# Reading a nanobody interface on a *Helicobacter* DNA-repair protein, one mutation at a time

The residue that stands out at this site is a glutamate on a target helix: a negative charge sitting close to two greasy phenylalanines. A binder here has to satisfy an acid and an oily patch almost side by side. The target is methylated-DNA--[protein]-cysteine S-methyltransferase from *Helicobacter*, a member of a family that repairs alkylated DNA by taking the alkyl group onto a cysteine of its own. The binder is a nanobody.

Target sequence: MIYTQQFHSPLGTIALASDKSTLLGLWFEGQKYFTLPKDCVREQTPILAQTQQWLEIYFSGEIPHFTPPLAPLHTQSTPFRESVWTILRTIPYGRTITYKEIAQTLACQRGIAKMSAQAVGGAVGANPIALLIPCHRVIGSDKSLTGYAGGLKRKEWLLGLERESLKAIK

Starting nanobody: QVQLVESGGGLVQPGGRLRLSCAASGFTLIPYVMQWYRQSPGTERELVAAIYIITGRTDYGDSVKGRFTISRDNAKTTVYLEMNSLKPEDTATYYCSARYLRREYWGRGTQVTVSS

Computed backbone of the complex, before any changes:
């Protein structure tokens, strides 16, 4: 059974999806690839409540000290996509990496000469759990924002929030 | 500069009601949570109520559940504490606090006295 909840953020409405034990999805409503599973139930689970708290902390410009258990929607996952998303989860708050750097990391892990940065970009864009899998922290080698499933205005805002938060805290 | 200014305290009879206000200024981002604490002489500060500003979600201390209500204005810059069915044991200095960018900010407090 998949449970859903809305979260009204400064960047618009976020749709959340979970099963009984893990967060499956987090989308800005109307973003590219936003599709709620058929037969969802609108009901707050303990996971959705924990995710709501995470979002309250995050959007207030603080760094949450916990992470809800994540299991990106199974129908959207491939081994390649999961390896990319695992790398994304390592990007620290307020920091960025490039698509090329992700490709280089995967190439190294697999013992091959190189990995396509374009294929990495596709996997980054397919991320079903925004913010918690921080695809907004991936930029082009020229520091351009390039793309974001939620739109470049949201990406710029999220990066700005994280930068301002780190400056204010330090 | 972040400032929290409490108002609305005073003297009231048992069973009475009061409304406290906490006006916040100097926030450029939305604070995570704003809270009311209270302290009587010779005791530790105790949490009375909390409101998570983005969602409006609330929590209450056990001793005030059902009698007190915390809320916020639409601009999310002022929080209120509606205090009903007041008892002598509610007599305290009431402090507003905010968690903002990992720091705690405090107002100077407002006195509430419940006495015959």

Numbering simply counts along each chain, so it won't match the usual antibody schemes. Nothing here was measured: the structures are predicted, and the binding verdicts come from scoring the interfaces in them.

The glutamate is the target's E56, and the phenylalanines are F7 and F59. In the starting model, the binder's R57 forms a salt bridge with E56, T55 hydrogen-bonds to it, and I54 covers F7 and F59. A second acid, the target's E62, pairs with the binder's R99. Binder L29 rests on the target's L161 and E164.

## 1. L29→F and I54→V

In the L29→F, I54→V variant, the binder's predicted hold on the target was stronger, so it became the working design. L29 had touched the target's L161 and E164; F29 kept both and added W157 and G160, probably because the aromatic ring is larger. V54 is slightly smaller than isoleucine but still covered F7 and F59. The contacts make F29 the more visible change, but the two mutations were never separated.

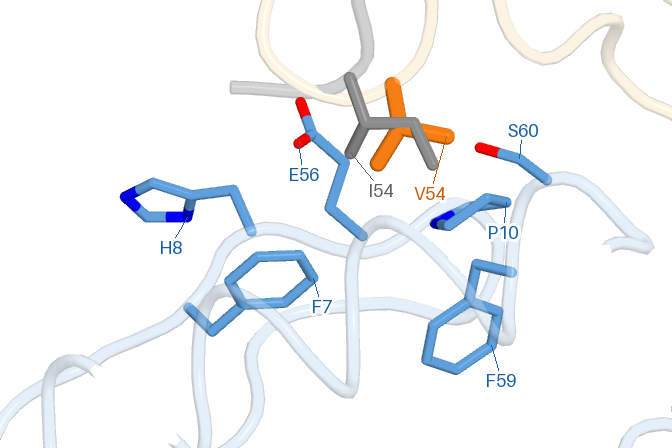
I54→V beside target residues F7, E56, F59 and S60, with the old side chain in gray, the new one in orange and the target in blue. These views use one predicted model apiece and draw its polar contacts as dashes; the description keeps to bonds found in a majority of the models.

## 2. T28→K and R102→H

Engineered into the working design, the T28→K, R102→H pair was predicted to tighten binding to the target, and it was carried forward. Position 28 had no steady target contact before or after, so the model shows no reason to credit K28. At 102, the arginine had packed on the target's E62, I63 and I169, with its backbone hydrogen-bonded to E62. Histidine kept all of that and added hydrogen bonds to E62, S165 and the backbone of G61. A compact polar ring seems to suit this crowded, polar spot.

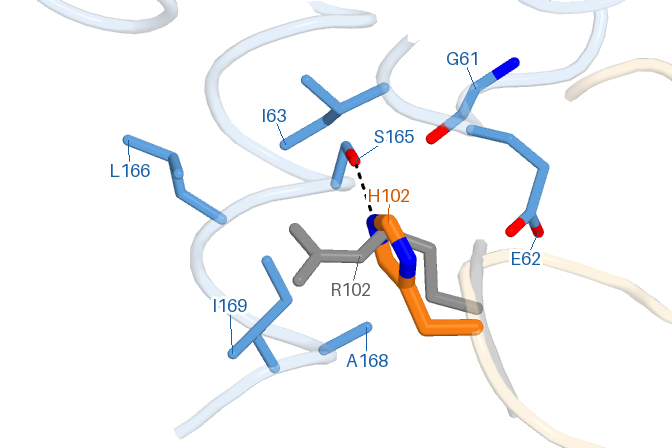
R102→H beside target residues G61, E62, I63, S165 and I169.

## 3. Y100→L and H102→R

Given Y100→L and H102→R, the model would expect greatly diminished binding, so the design from trial 2 stayed in place. Y100 had only grazed the target's E62, while H102 held the hydrogen bonds just described. No dependable docking emerged for the variant, so there are no new contacts to compare. R102 had been tolerated in an earlier working design, which casts some suspicion on the loss of the Y100 ring, but the pair doesn't prove it.

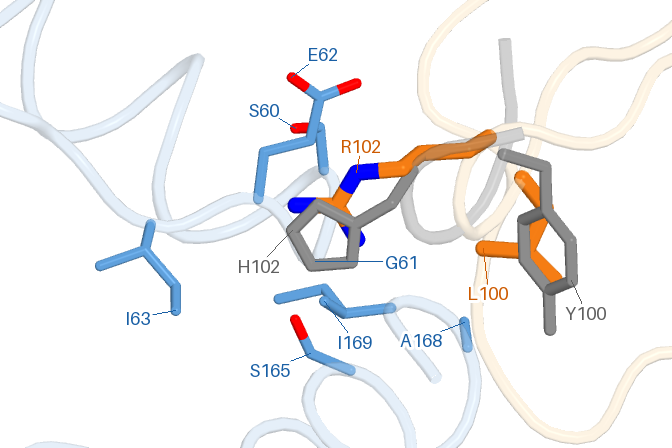
Y100→L and H102→R beside target residues G61, E62, I63, S165 and I169.

## 4. F29→Y and Y100→F

In the F29→Y, Y100→F variant, the binder's hold was predicted to be far weaker, and the working design did not change. F29 had packed on the target's W157, L161 and E164; Y100 again made only slight contact with E62. The two mutations are a hydroxyl gained at 29 and one lost at 100. Either could matter, but the model gave no trustworthy placement that would show which.

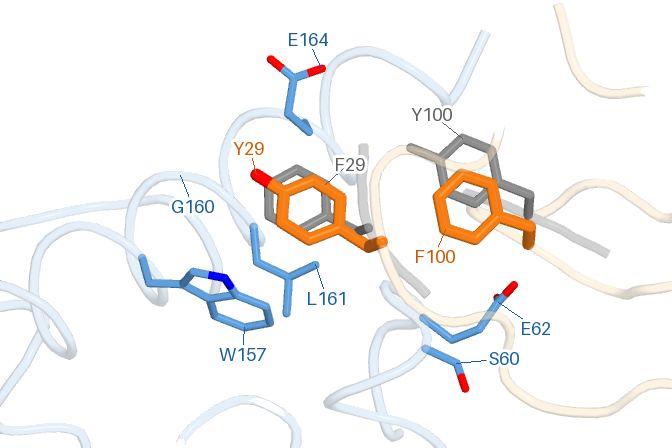
F29→Y and Y100→F beside target residues E62, W157, L161 and E164.

## 5. R99→G and L101→I

Engineered into the working design, R99→G with L101→I was predicted to loosen binding severely, and it was dropped. R99 had made a salt bridge with the target's E62. L101 had packed on G61, E164 and S165, with its backbone hydrogen-bonded to E62. Glycine has no side chain to answer that acid, which is a likely part of the loss. The share due to isoleucine can't be told apart.

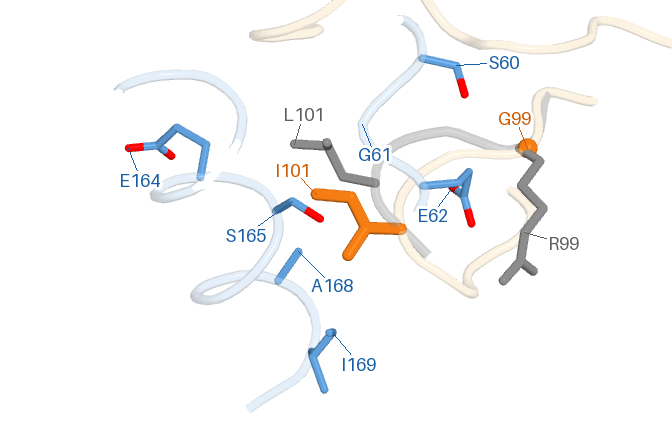
R99→G and L101→I laid onto the earlier design's pose, beside target residues G61, E62, E164 and S165.

## 6. V54→K and H102→N

Given V54→K and H102→N, the expected binding was much diminished, so the working design held its place. V54 had sat against the target's F7, E56 and F59, and H102 had bridged G61, E62 and S165. Lysine puts a charge where a small greasy side chain had met two phenylalanines, a plausible source of trouble. Asparagine, which lacks histidine's ring, may also have contributed.

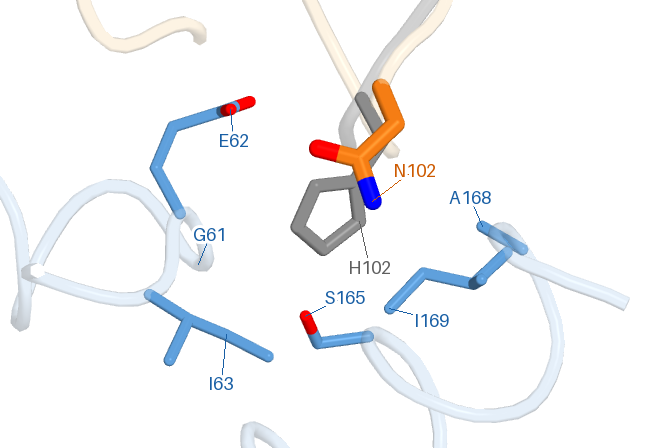
H102→N laid onto the earlier design's pose, beside target residues G61, E62, I63, S165 and I169.

## 7. P31→E

In the P31→E variant, the predicted hold on the target was far weaker, and the mutation was not kept. P31 had made only marginal contact with the target's S60, so lost contacts hardly explain so large a drop. Proline does stiffen the backbone, and the CDR1 loop may depend on that. This is a single mutation, so the predicted loss belongs to position 31 alone.

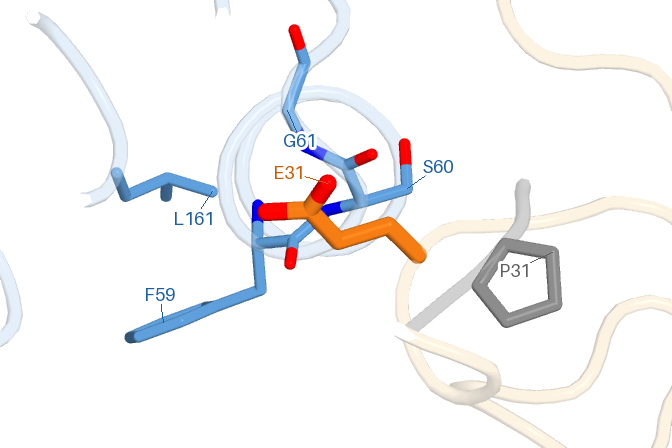
P31→E laid onto the earlier design's pose, beside target residues F59, S60, G61 and L161.

## 8. P31→N and Y52→L

Engineered into the working design, P31→N with Y52→L was predicted to loosen binding heavily, so nothing was carried forward. P31 lay at the edge of S60, while Y52 packed on the target's E56. Leucine removes the aromatic ring that had covered that acid, which may hurt. The proline was lost at the same time, so the blame can't be divided.

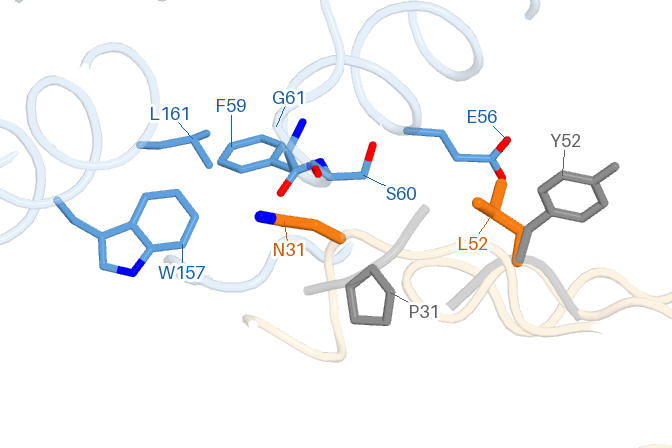
P31→N and Y52→L laid onto the earlier design's pose, beside target residues E56, S60 and L161.

## 9. Y52→R and T55→L

Given Y52→R and T55→L, the model would expect far poorer binding, and the working design stayed. This time the binder was placed differently on the target. R52 no longer met E56; its side chain hydrogen-bonded to the backbone of E164 instead. T55 had packed on F7 and E56 and hydrogen-bonded to E56, whereas L55 packed on S60. Leucine cannot make that side-chain hydrogen bond, which may be one reason the original arrangement was lost.

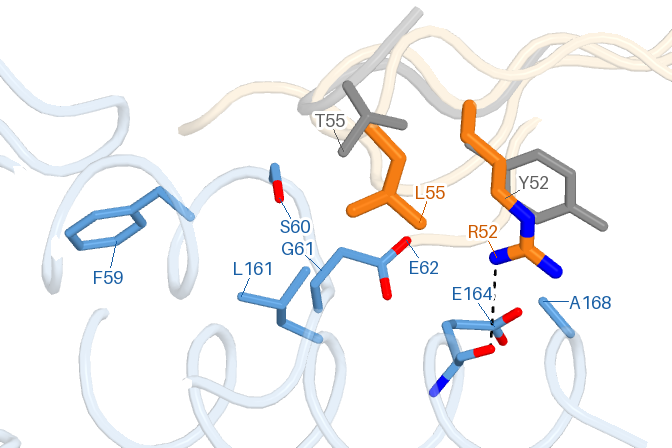
Y52→R and T55→L in the new pose, with the old binder laid onto it, beside target residues S60 and E164.

## 10. V54→N and T55→N

In the V54→N, T55→N variant, the binder's hold was predicted to be much weaker, and the trial 2 design remained the one to beat. V54 had covered F7, E56 and F59, and T55 had paired with E56. Asparagine at 54 is polar where the neighboring phenylalanines favor something greasy, a reasonable suspect. With both positions changed and no reliable docked model, it remains a suspicion.

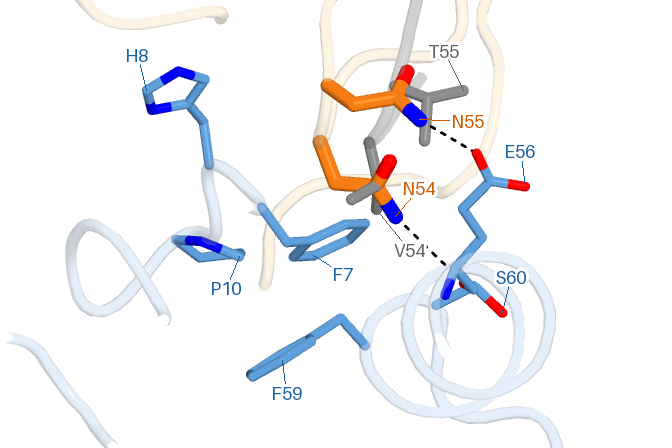
V54→N and T55→N beside target residues F7, E56 and F59.

## 11. I30→Y

Engineered into the working design, the I30→Y mutation was predicted to tighten binding to the target, and it became part of the new working design. I30 had packed on the target's P10, and Y30 packed on the same residue. The contact list therefore doesn't explain the gain, though a broad aromatic ring against a proline is a favorable kind of packing. It was made alone, so the predicted credit is its own.

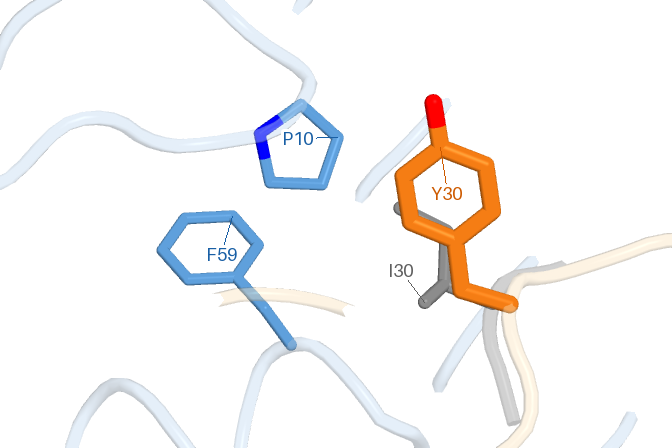
I30→Y beside target residues P10 and F59.

## 12. P31→Q

Given P31→Q, the model would expect binding that is sharply diminished, so the design with Y30 stayed. Glutamine carries no charge, so the negative charge of the earlier P31→E can't be the whole story at this position. Losing the stiff proline fits both results, although the slight contact with S60 offers no direct evidence for it.

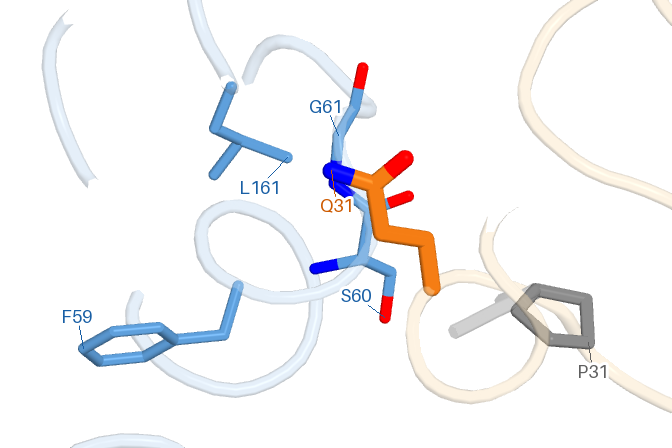
P31→Q laid onto the earlier design's pose, beside target residues F59, S60, G61 and L161.

## 13. P31→Q and V54→E

In the P31→Q, V54→E variant, the predicted hold was again far weaker, and the working design was kept. P31→Q had already failed alone in the predictions, so this pair says little new about V54→E. V54 had packed on the target's F7, F59 and S60, and a charged glutamate looks out of place against those phenylalanines.

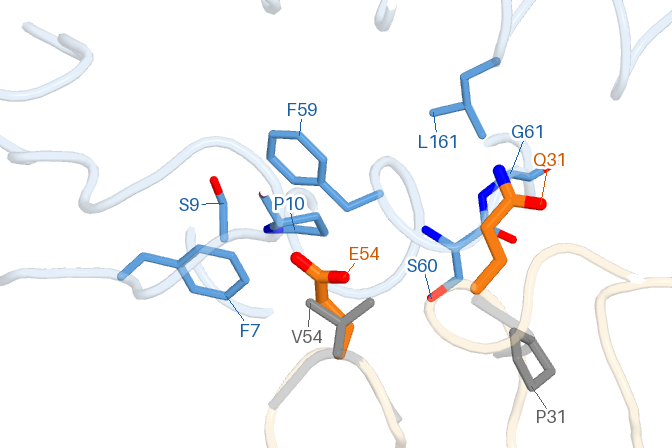
P31→Q and V54→E laid onto the earlier design's pose, beside target residues F7, F59 and S60.

## 14. Y32→T and T55→N

Engineered into the working design, Y32→T with T55→N was predicted to loosen binding markedly, and it was not adopted. Y32 had packed on the target's I57, S60 and E62. T32 hydrogen-bonded to E62 and the backbone of S60, but lost that packing, probably because it is much smaller. N55 still touched E56 without the hydrogen bond or the contact with F7. Nearby, Y52 came away from E56, and V54 left both phenylalanines.

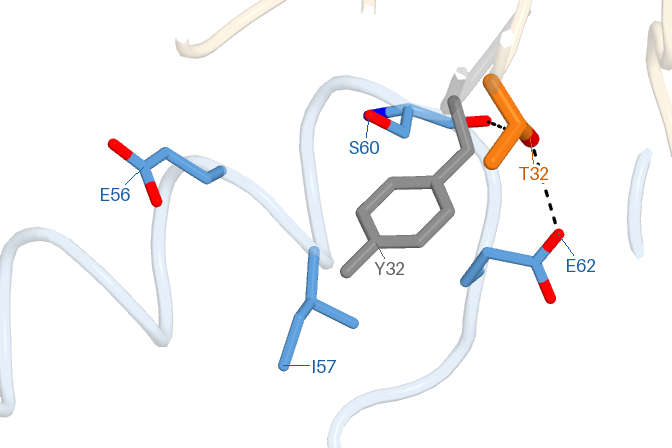
Y32→T beside target residues I57, S60 and E62.

## 15. F29→L and Y52→Q

Given F29→L and Y52→Q, the expected binding was far weaker, so the working design stood. F29 had packed on W157, G160, L161 and E164, and Y52 on E56. Leucine at 29 was present in the starting design, so the loss of the Y52 ring is a natural suspect. The pair cannot confirm it.

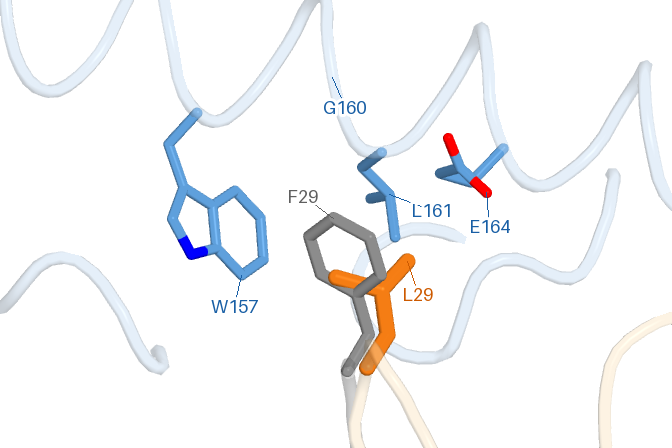
F29→L laid onto the earlier design's pose, beside target residues W157, G160, L161 and E164.

## 16. Y52→R and R103→W

In the Y52→R, R103→W variant, the binder's predicted hold was much weaker, and the mutations were discarded. On charge alone, an arginine facing the target's E56 sounds attractive, but it would also replace the tyrosine ring. R103's side chain had hydrogen-bonded to the backbone of A168, and tryptophan is a poor stand-in for a long, charged side chain. No settled pose shows which change cost more.

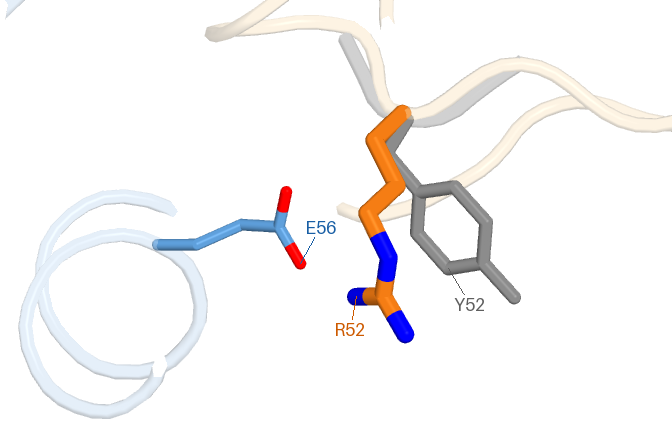
Y52→R laid onto the earlier design's pose, beside target residue E56.

## The design left standing

The overall best is the design from trial 11, which carries L29→F, I54→V, T28→K, R102→H and I30→Y. It is predicted to bind far better than the start.

Final nanobody: QVQLVESGGGLVQPGGRLRLSCAASGFKFYPYVMQWYRQSPGTERELVAAIYIVTGRTDYGDSVKGRFTISRDNAKTTVYLEMNSLKPEDTATYYCSARYLHREYWGRGTQVTVSS

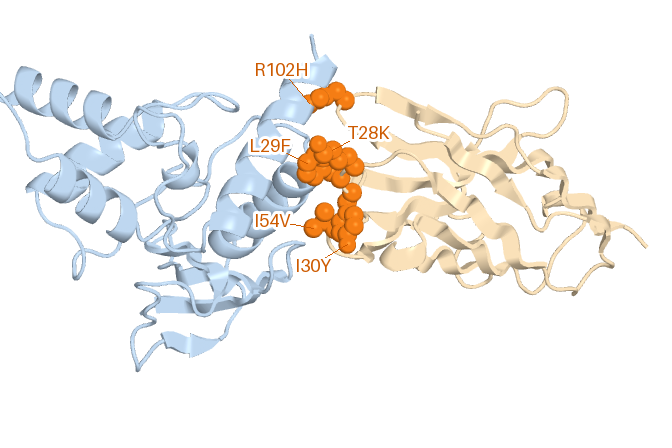
The whole final complex, with the target in pale blue, the binder in pale orange and the side chains that differ from the start as orange spheres.

## What this target wants from a binder

The predictions favor matching each patch in kind. Around E56, keep R57 for the salt bridge, T55 for the hydrogen bond and Y52 for its ring; every replacement tried at 52 or 55 fared badly, though always alongside another mutation. Against F7 and F59, position 54 favors a small greasy side chain. Lysine, asparagine and glutamate all appeared in failed pairs there.

At E62, the model favors a positive charge at 99, with H102 adding hydrogen bonds to E62, S165 and G61. An aromatic residue at 32 covers I57, S60 and E62. Phenylalanine at 29 suits the W157 and L161 surface, and tyrosine at 30 suits P10.

The clearest warning concerns P31: glutamate and glutamine each failed alone in the predictions, despite how little the proline touches the target. Leave it in place, and be cautious with Y100, which also makes little contact but was never tested by itself.